Q: The target is a helix-turn-helix domain-containing protein from Lacticaseibacillus.

Target sequence: MAKTIANRDMVIALRRKRGEENTSMNELAKQTGVSVWTLRAILQSTGEKPTRPSTIAKLNKWLYQRV

Starting nanobody sequence: QVQLVESGGGLVQAGGSLRLSCAVSGRSISRLNVGWFRQAPGKEREFVAGIYGRDGSTYVADSAKGRFTISRDNAKNSVYLQMDSLKPEDTALYYCAALLFLSSFRDAVAEQFTYWGQGTQVTVSS

Here is the predicted structure of the unmutated complex.
Amino acid sequence: MAKTIANRDMVIALRRKRGEENTSMNELAKQTGVSVWTLRAILQSTGEKPTRPSTIAKLNKWLYQRV
Amino acid sequence: QVQLVESGGGLVQAGGSLRLSCAVSGRSISRLNVGWFRQAPGKEREFVAGIYGRDGSTYVADSAKGRFTISRDNAKNSVYLQMDSLKPEDTALYYCAALLFLSSFRDAVAEQFTYWGQGTQVTVSS
């Protein structure tokens, strides 16, 4: 199984846009469709976090409208 | 909304060439990572080639290396796949796909891509 990661640029973008919009973890989970547990792990990472492909797609979709 | 429209598919004899186009709207291709995938009957979609938005660098899968070249035209907001020395094994539905953040095309799988075109058929006869 190929490993995909939430890279550093994605994690930085997520932190910035969440902060700019003052989005709670619960609201981010609702908006992205990604669990709070997974979001917390990604947002606390240094950007080399192994992440399911579908989660990468969901996070990219959320970021598209913001960056 | 990002939209992707493929064109340029068709029927070609083995050893021939085709050039596929992916017209992108909704965002500049300099801010997207764009890749080509293909799906042969009864198989899963497989990565073919990709081009990074930031610097225009490219990556081509081993099955296509030396035969296929990916390029872009920022002014037309389009990505191209030049396919040379075509083989019957290249017969597939070819898709253009895109996303904002990608760690590497080397590990690219279809499920991580957010935006997809509808596909263009390439048929290579023997």

A: Every structure and effect on binding here is a computational prediction, not a measurement.

Q: The first step edits the binder's Arg31 to Gly, Arg54 to Lys and Phe101 to Ser. On the target, Arg31 (CDR1) grazes Val67, Arg54 (CDR2) forms a salt bridge with Asp9, and Phe101 (CDR3) nestles among Asp9, Met10, Ala13, Asn60 and Leu63. How would this fare against the starting design, our reference?

A: Likely far worse, with no reliable pose. Serine probably leaves a largely hydrophobic pocket empty, though the other edits may contribute.

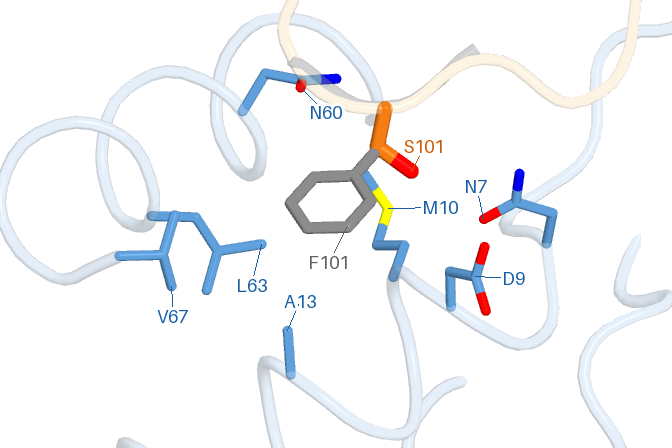
Phe101 to Ser, overlaid on the reference pose, with the old side chain gray, the new one orange and target residues, including Met10 and Leu63, blue. Only one of the repeated predictions is pictured each time, with dashes for its possible hydrogen bonds; the description keeps to bonds found in a majority of the models.

Q: Tell me whether Phe101 to Lys, Glu111 to Ile and Thr114 to Ile, all in CDR3, affect binding. Phe101 fills that pocket, Glu111 skims target Pro53, Ser54 and Ala57, and Thr114 hydrogen-bonds to Ala57's backbone and leans on target Lys61.

A: They seem to: predicted binding weakens sharply, and the binder's placement becomes uncertain. Burying lysine's charge is one plausible cause.

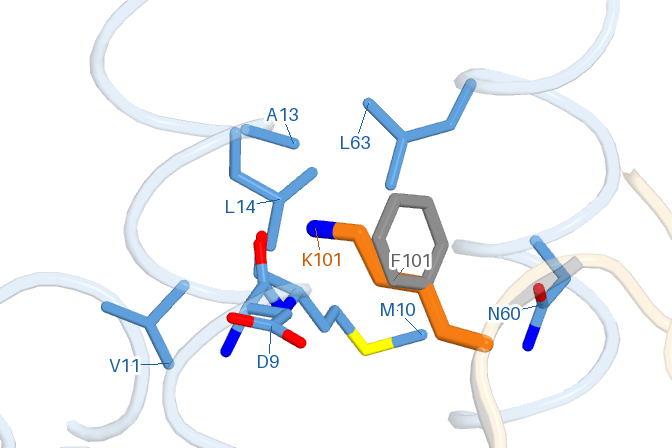
Phe101 to Lys, overlaid on the reference pose near target Met10, Ala13 and Leu63.

Q: Comment on whether Arg27 to Phe, Leu102 to His and Thr114 to Tyr favour binding. Arg27 (CDR1) hydrogen-bonds to the target backbone at Tyr64 and Val67, Leu102 (CDR3) bonds through its backbone to target Asn7, and Thr114 meets Ala57 and Lys61.

A: They strongly disfavour predicted binding, and no clear pose emerges. Phenylalanine cannot make arginine's side-chain hydrogen bonds, which may be part of the reason.

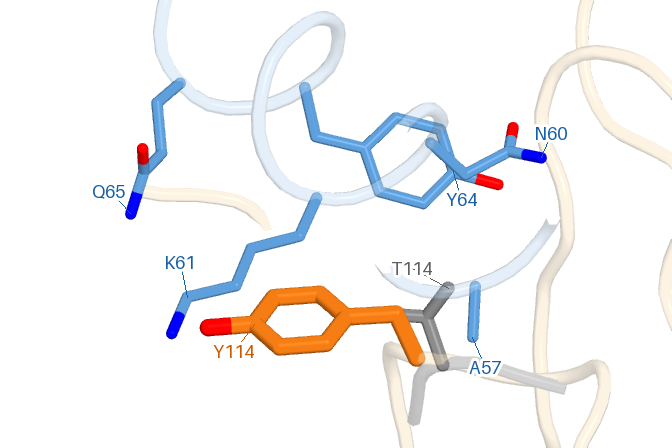
Thr114 to Tyr, beside target Ala57, Lys61 and Tyr64.

Q: In CDR3, Leu100 lies against target Leu63 and Tyr64, its backbone bonding to Asn60, while Ser103 touches target Ile5. How would Leu100 to Asn with Ser103 to Arg fare?

A: Likely far worse than the reference, without a dependable pose. Both edits put strongly polar groups against greasy surfaces, so either could be responsible.

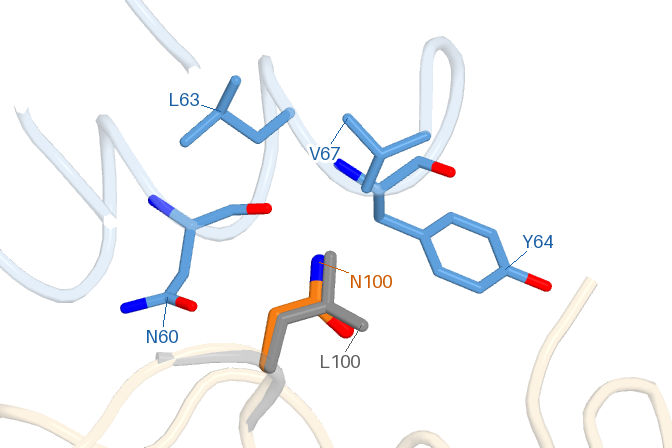
Leu100 to Asn, overlaid on the reference pose near target Leu63 and Tyr64.

Q: Does Phe101 to Gln alone, in the pocket by target Met10 and Leu63, affect binding?

A: It seems to: modelled binding weakens greatly, leaving no trustworthy pose. This isolates position 101 and suggests that a flexible, polar side chain cannot replace the ring's packing.

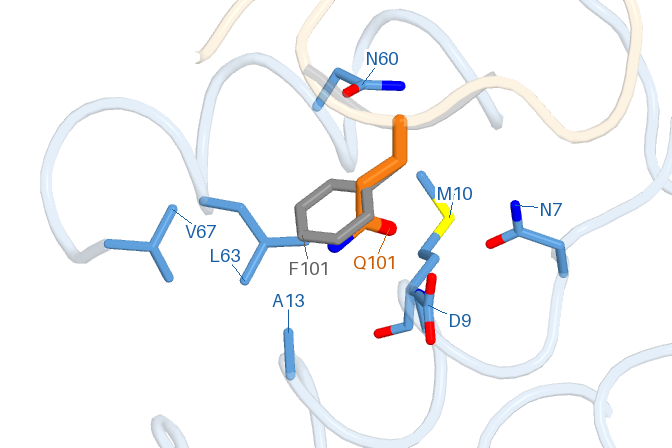
Phe101 to Gln, overlaid on the reference pose near target Met10, Ala13 and Leu63.

Q: Does Leu102 to Ile, where the backbone bonds to target Asn7, favour or disfavour binding?

A: It is predicted to do neither, so the reference stays. Isoleucine keeps the bond, as expected for a similar residue making a backbone contact.

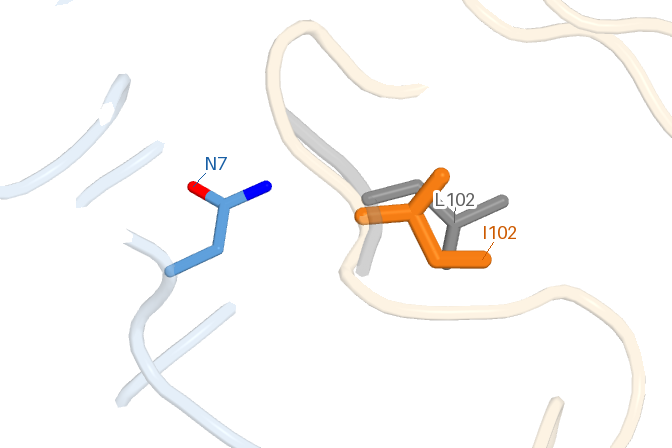
Leu102 to Ile, beside target Asn7.

Q: Suppose CDR3 carries Phe101 to Tyr, Ser103 to His and Gln112 to Leu. Phe101 occupies the pocket, Ser103 meets target Ile5, and Gln112 rests on target Pro53 and Ile56. How would it fare?

A: Likely better, and this becomes the reference. Tyr101 keeps the pocket and its backbone bond to target Asn60, but no longer packs against that residue. Asn60 also loses its packing with binder Leu99 and its bond to Leu100. His103 and Leu112 keep their predecessors' partners. Leucine may suit the nonpolar Pro53 and Ile56 better than glutamine, but no edit can be credited alone.

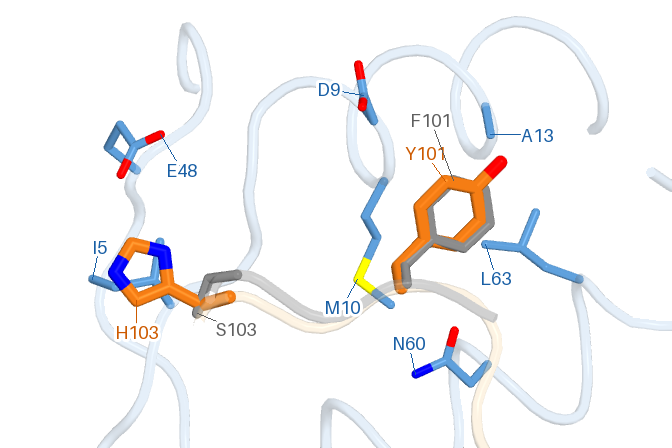
Phe101 to Tyr and Ser103 to His, with target Ile5, Asp9, Met10 and Leu63.

Q: Tell me whether Gly26 to Ile, Leu99 to Met and Leu100 to Phe affect binding. Gly26 (CDR1) bonds through its backbone to target Tyr64, Leu99 (CDR3) grazes Asn60, and Leu100 now contacts Asn60, Leu63 and Val67.

A: They seem to: computed binding falls steeply, with no settled pose. Added bulk at 26 or 100 may crowd the target's last helix.

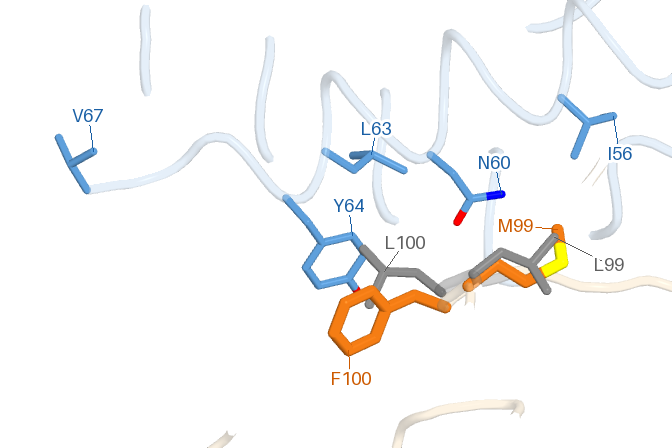
Leu100 to Phe and Leu99 to Met, near target Asn60, Leu63 and Tyr64.

Q: Comment on Arg27 to Met with Leu112 to Tyr. Arg27 lies against target Tyr64 and Val67, bonding to the latter's backbone, and Leu112 covers Pro53 and Ile56.

A: The pair strongly disfavours predicted binding. Met27 keeps the packing but loses the bond, while Tyr112 trades Ile56 for target Thr4. Binder Gly26 and Thr114 lose their hydrogen bonds, although Leu99 and Leu100 regain their earlier Asn60 contacts. The lost arginine bond or an oversized ring could be to blame.

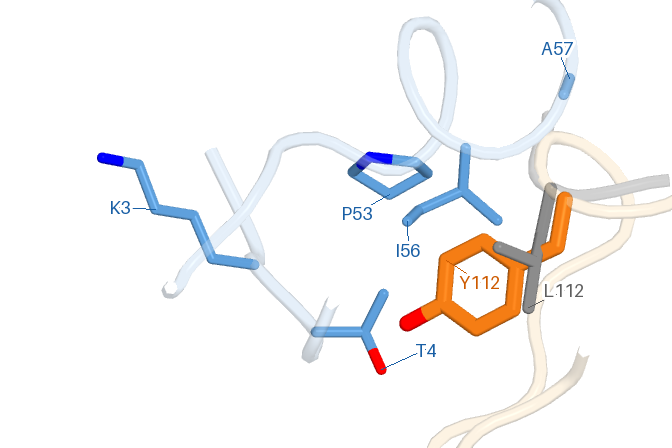
Leu112 to Tyr, near target Thr4, Pro53 and Ile56.

Q: Were the binder to carry Tyr101 to Ile in the pocket and Leu102 to Tyr at the bond to target Asn7, how would it fare?

A: Likely far worse than the reference, with its placement unresolved. Hydrophobicity without a ring may be insufficient at 101, though Tyr102 could also hurt.

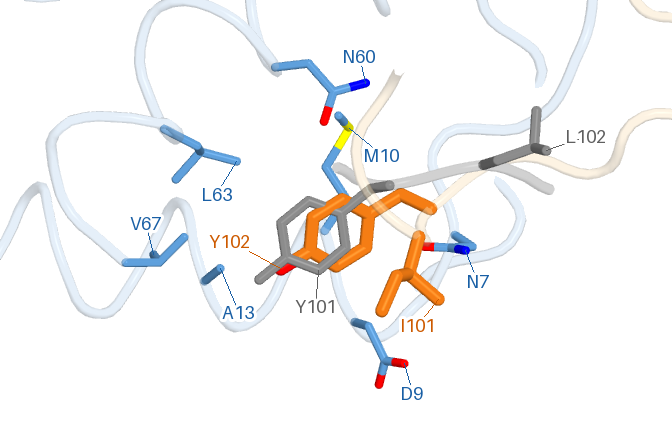
Tyr101 to Ile and Leu102 to Tyr, overlaid on the reference pose near target Asn7, Met10 and Leu63.

Q: Do Arg27 to Tyr, at target Tyr64 and Val67, and Leu112 to Phe, at Pro53 and Ile56, affect binding?

A: They seem to: predicted binding is much weaker, with no reliable pose. Again, losing Arg27 coincides with gaining a ring at 112, so their effects remain entangled.

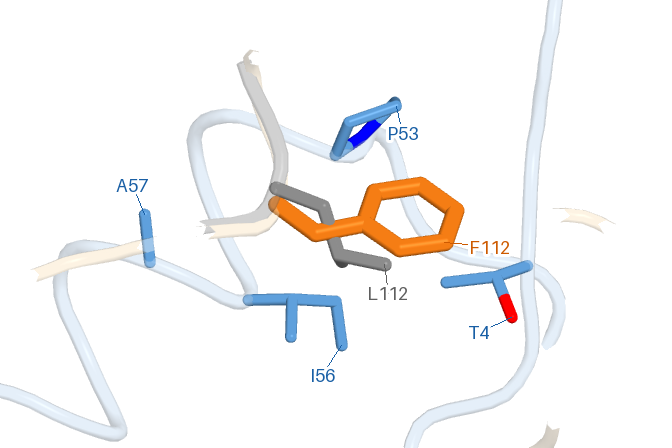
Leu112 to Phe, near target Pro53 and Ile56.

Q: In CDR3, Val109 touches target Pro53, and Thr114 meets Ala57 and Lys61. Do Val109 to Thr and Thr114 to Leu favour or disfavour binding?

A: Neither, by prediction, so the reference stands. Thr109 only brushes Pro53, and Leu114 swaps a hydrogen bond for packing along Ala57, Asn60 and Lys61. Binder Gly26 loses its bond, while Leu99 and Leu100 recover their earlier Asn60 contacts. Gains and losses may cancel.

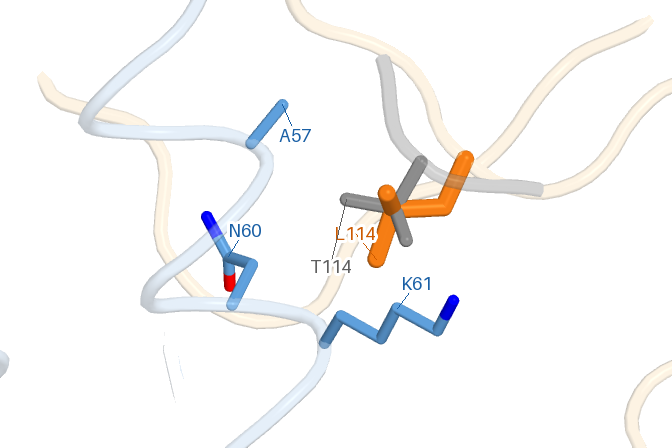
Thr114 to Leu, beside target Ala57, Asn60 and Lys61.

Q: How would Gly26 to Ser, Arg31 to Tyr and Leu99 to Arg fare? On the target, Gly26 bonds to Tyr64, Arg31 now bonds to Val67's backbone, and Leu99 skims Asn60.

A: Likely far worse than the reference, without a clear pose. Losing Arg31's bond or forcing a long, charged side chain into position 99 might explain it.

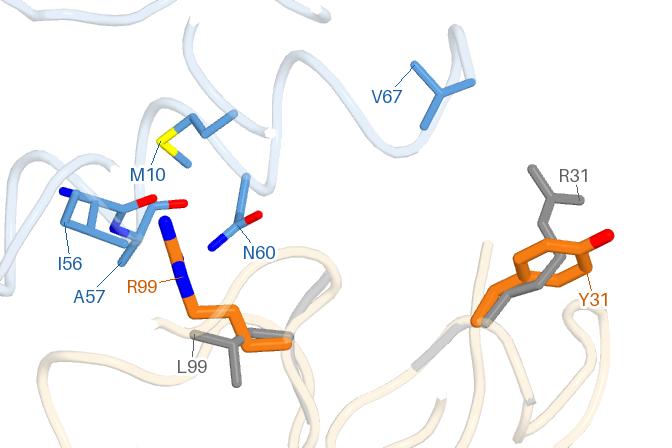
Leu99 to Arg and Arg31 to Tyr, overlaid on the reference pose near target Asn60 and Val67.

Q: Tell me whether Leu102 to Ile with Asp107 to Gly affects binding. Leu102 bonds to target Asn7, while Asp107 (CDR3) has no lasting target contact.

A: It seems to: predicted binding improves, and both edits join the reference. Ile102 keeps the bond and Gly107 gains no steady partner, so contacts don't explain the gain. Ile102 was neutral in an earlier step, which hints at Gly107, perhaps acting through loop shape.

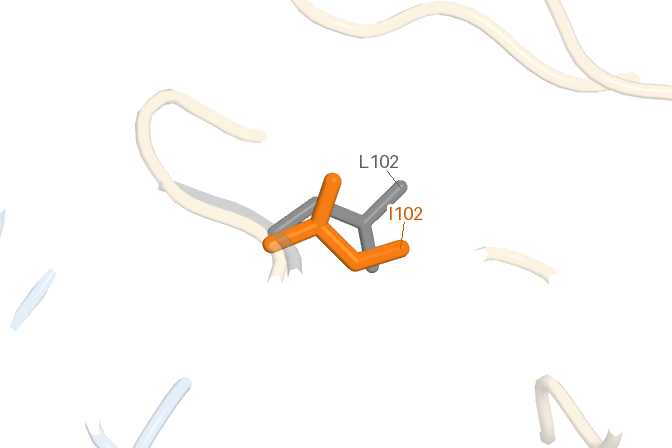
Leu102 to Ile, with no target residue close enough to draw.

Q: Comment on Ile102 to Glu, His103 to Ile and Glu111 to Met. On the target, Ile102 bonds to Asn7, His103 touches Ile5, and Glu111 now rests on Pro53 and Ser54.

A: They heavily disfavour modelled binding, and the pose is uncertain. Redistributing charge along CDR3 may unsettle it, but no single cause stands out.

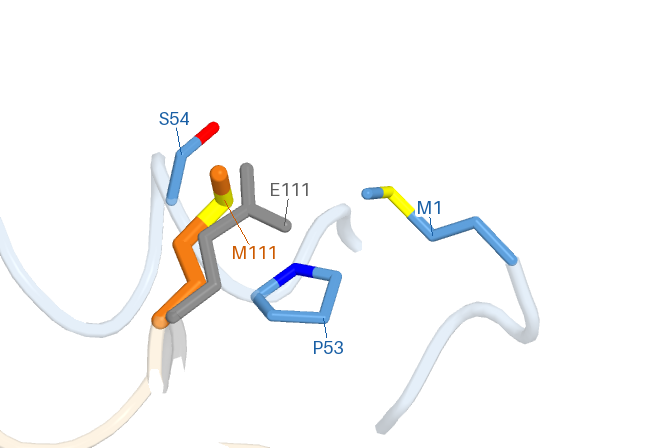
Glu111 to Met, overlaid on the reference pose near target Pro53 and Ser54.

Q: Phe113, in CDR3, hardly reaches target Ala57. How would Phe113 to Tyr fare?

A: Likely far worse than the reference, with no dependable pose. So faint a contact doesn't explain this; the added hydroxyl may disturb the binder's own packing.

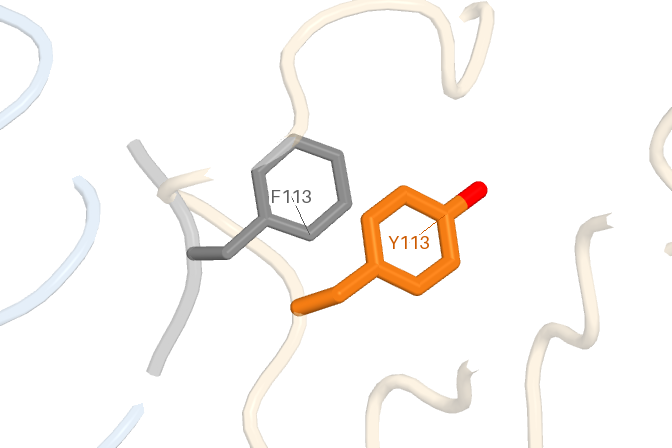
Phe113 to Tyr, with no target residue near enough to show.

Q: Do Leu100 to Lys and Thr114 to Ala affect binding? Leu100 sits against target Leu63 and Tyr64, and Thr114 meets Ala57 and Lys61.

A: They seem to: expected binding drops sharply, leaving placement unclear. Lysine brings charge to a hydrophobic patch and alanine offers less contact, so both may contribute.

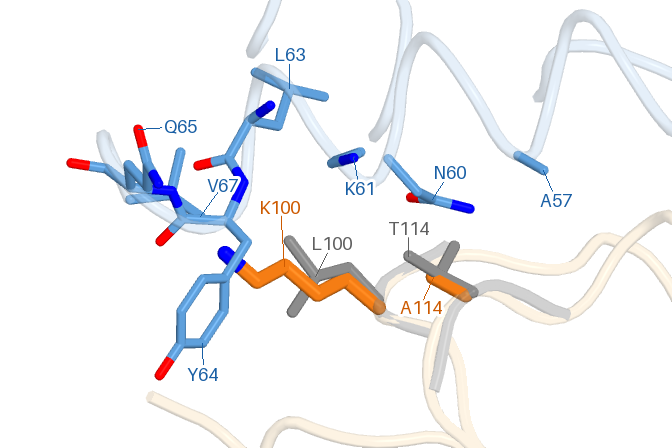
Leu100 to Lys and Thr114 to Ala, overlaid on the reference pose near target Ala57, Lys61, Leu63 and Tyr64.

Q: Do Leu100 to Phe, at target Leu63 and Tyr64, and Leu112 to Phe, at Pro53 and Ile56, favour or disfavour binding?

A: They strongly disfavour computed binding, with no convincing pose. Both positions stay hydrophobic, so size or shape is the likelier problem at one or both.

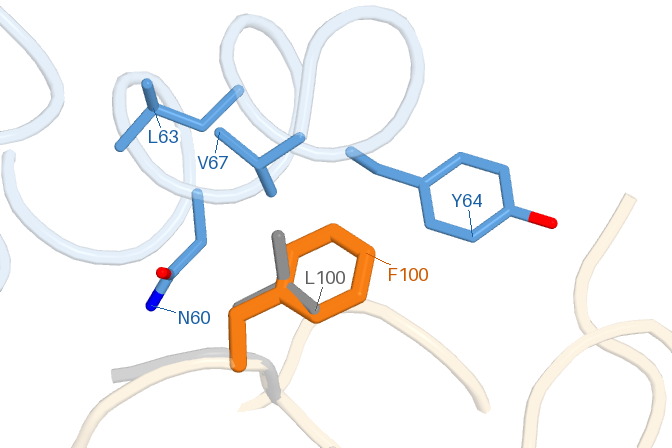
Leu100 to Phe, overlaid on the reference pose near target Leu63, Tyr64 and Val67.

Q: Tyr115, in CDR3, leans on target Tyr64. How would Tyr115 to Asn fare?

A: Likely better, and it becomes the reference. Asn115 makes no consistent target contact, and binder Arg27 leaves Tyr64, but Leu100 gains packing with target Val67 and Thr114 with Ala57. Removing the ring may let neighbouring residues settle closer.

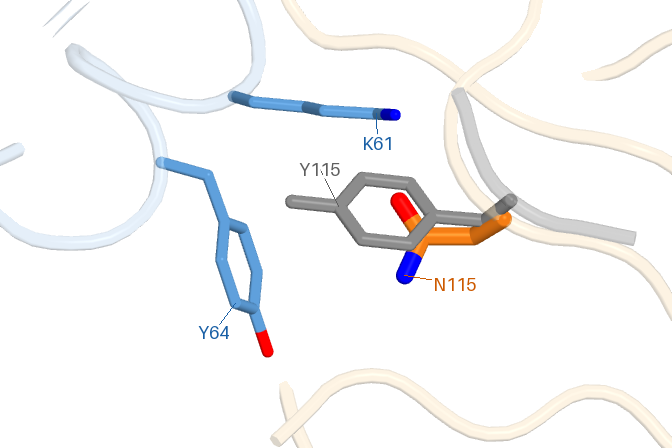
Tyr115 to Asn, near target Lys61 and Tyr64.

Q: Which design is best overall?

A: The one carrying Phe101 to Tyr, Leu102 to Ile, Ser103 to His, Asp107 to Gly, Gln112 to Leu and Tyr115 to Asn. It is predicted to bind far better than the start, with a confidently modelled interface.

Its sequence: QVQLVESGGGLVQAGGSLRLSCAVSGRSISRLNVGWFRQAPGKEREFVAGIYGRDGSTYVADSAKGRFTISRDNAKNSVYLQMDSLKPEDTALYYCAALLYIHSFRGAVAELFTNWGQGTQVTVSS

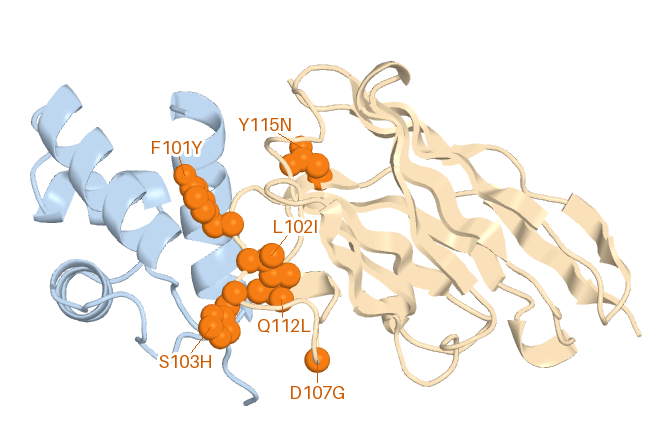
The whole final complex, with the target pale blue, the binder pale orange and side chains that differ from the start as orange spheres.

Q: What does this target want from a binder?

A: The predictions favour an interface led by CDR3. They prefer an aromatic ring at binder position 101, among target Asp9, Met10, Ala13 and Leu63, with a backbone bond to Asn60. Leucine suits position 100, against target Leu63, Tyr64 and Val67, and position 112, against Pro53 and Ile56. Around these, the best design has Arg27 bonding to target Val67, framework Val2 against Tyr64, Ile102's backbone bonding to Asn7, and His103 on Ile5. Threonine or leucine appears acceptable at 114, and asparagine is favoured over tyrosine at 115.

Single edits argue against glutamine at 101 and tyrosine at 113. Combined edits suggest, less firmly, avoiding other nonaromatic residues at 101, polar or charged ones at 100, rings at 100 or 112, and the loss of Arg27.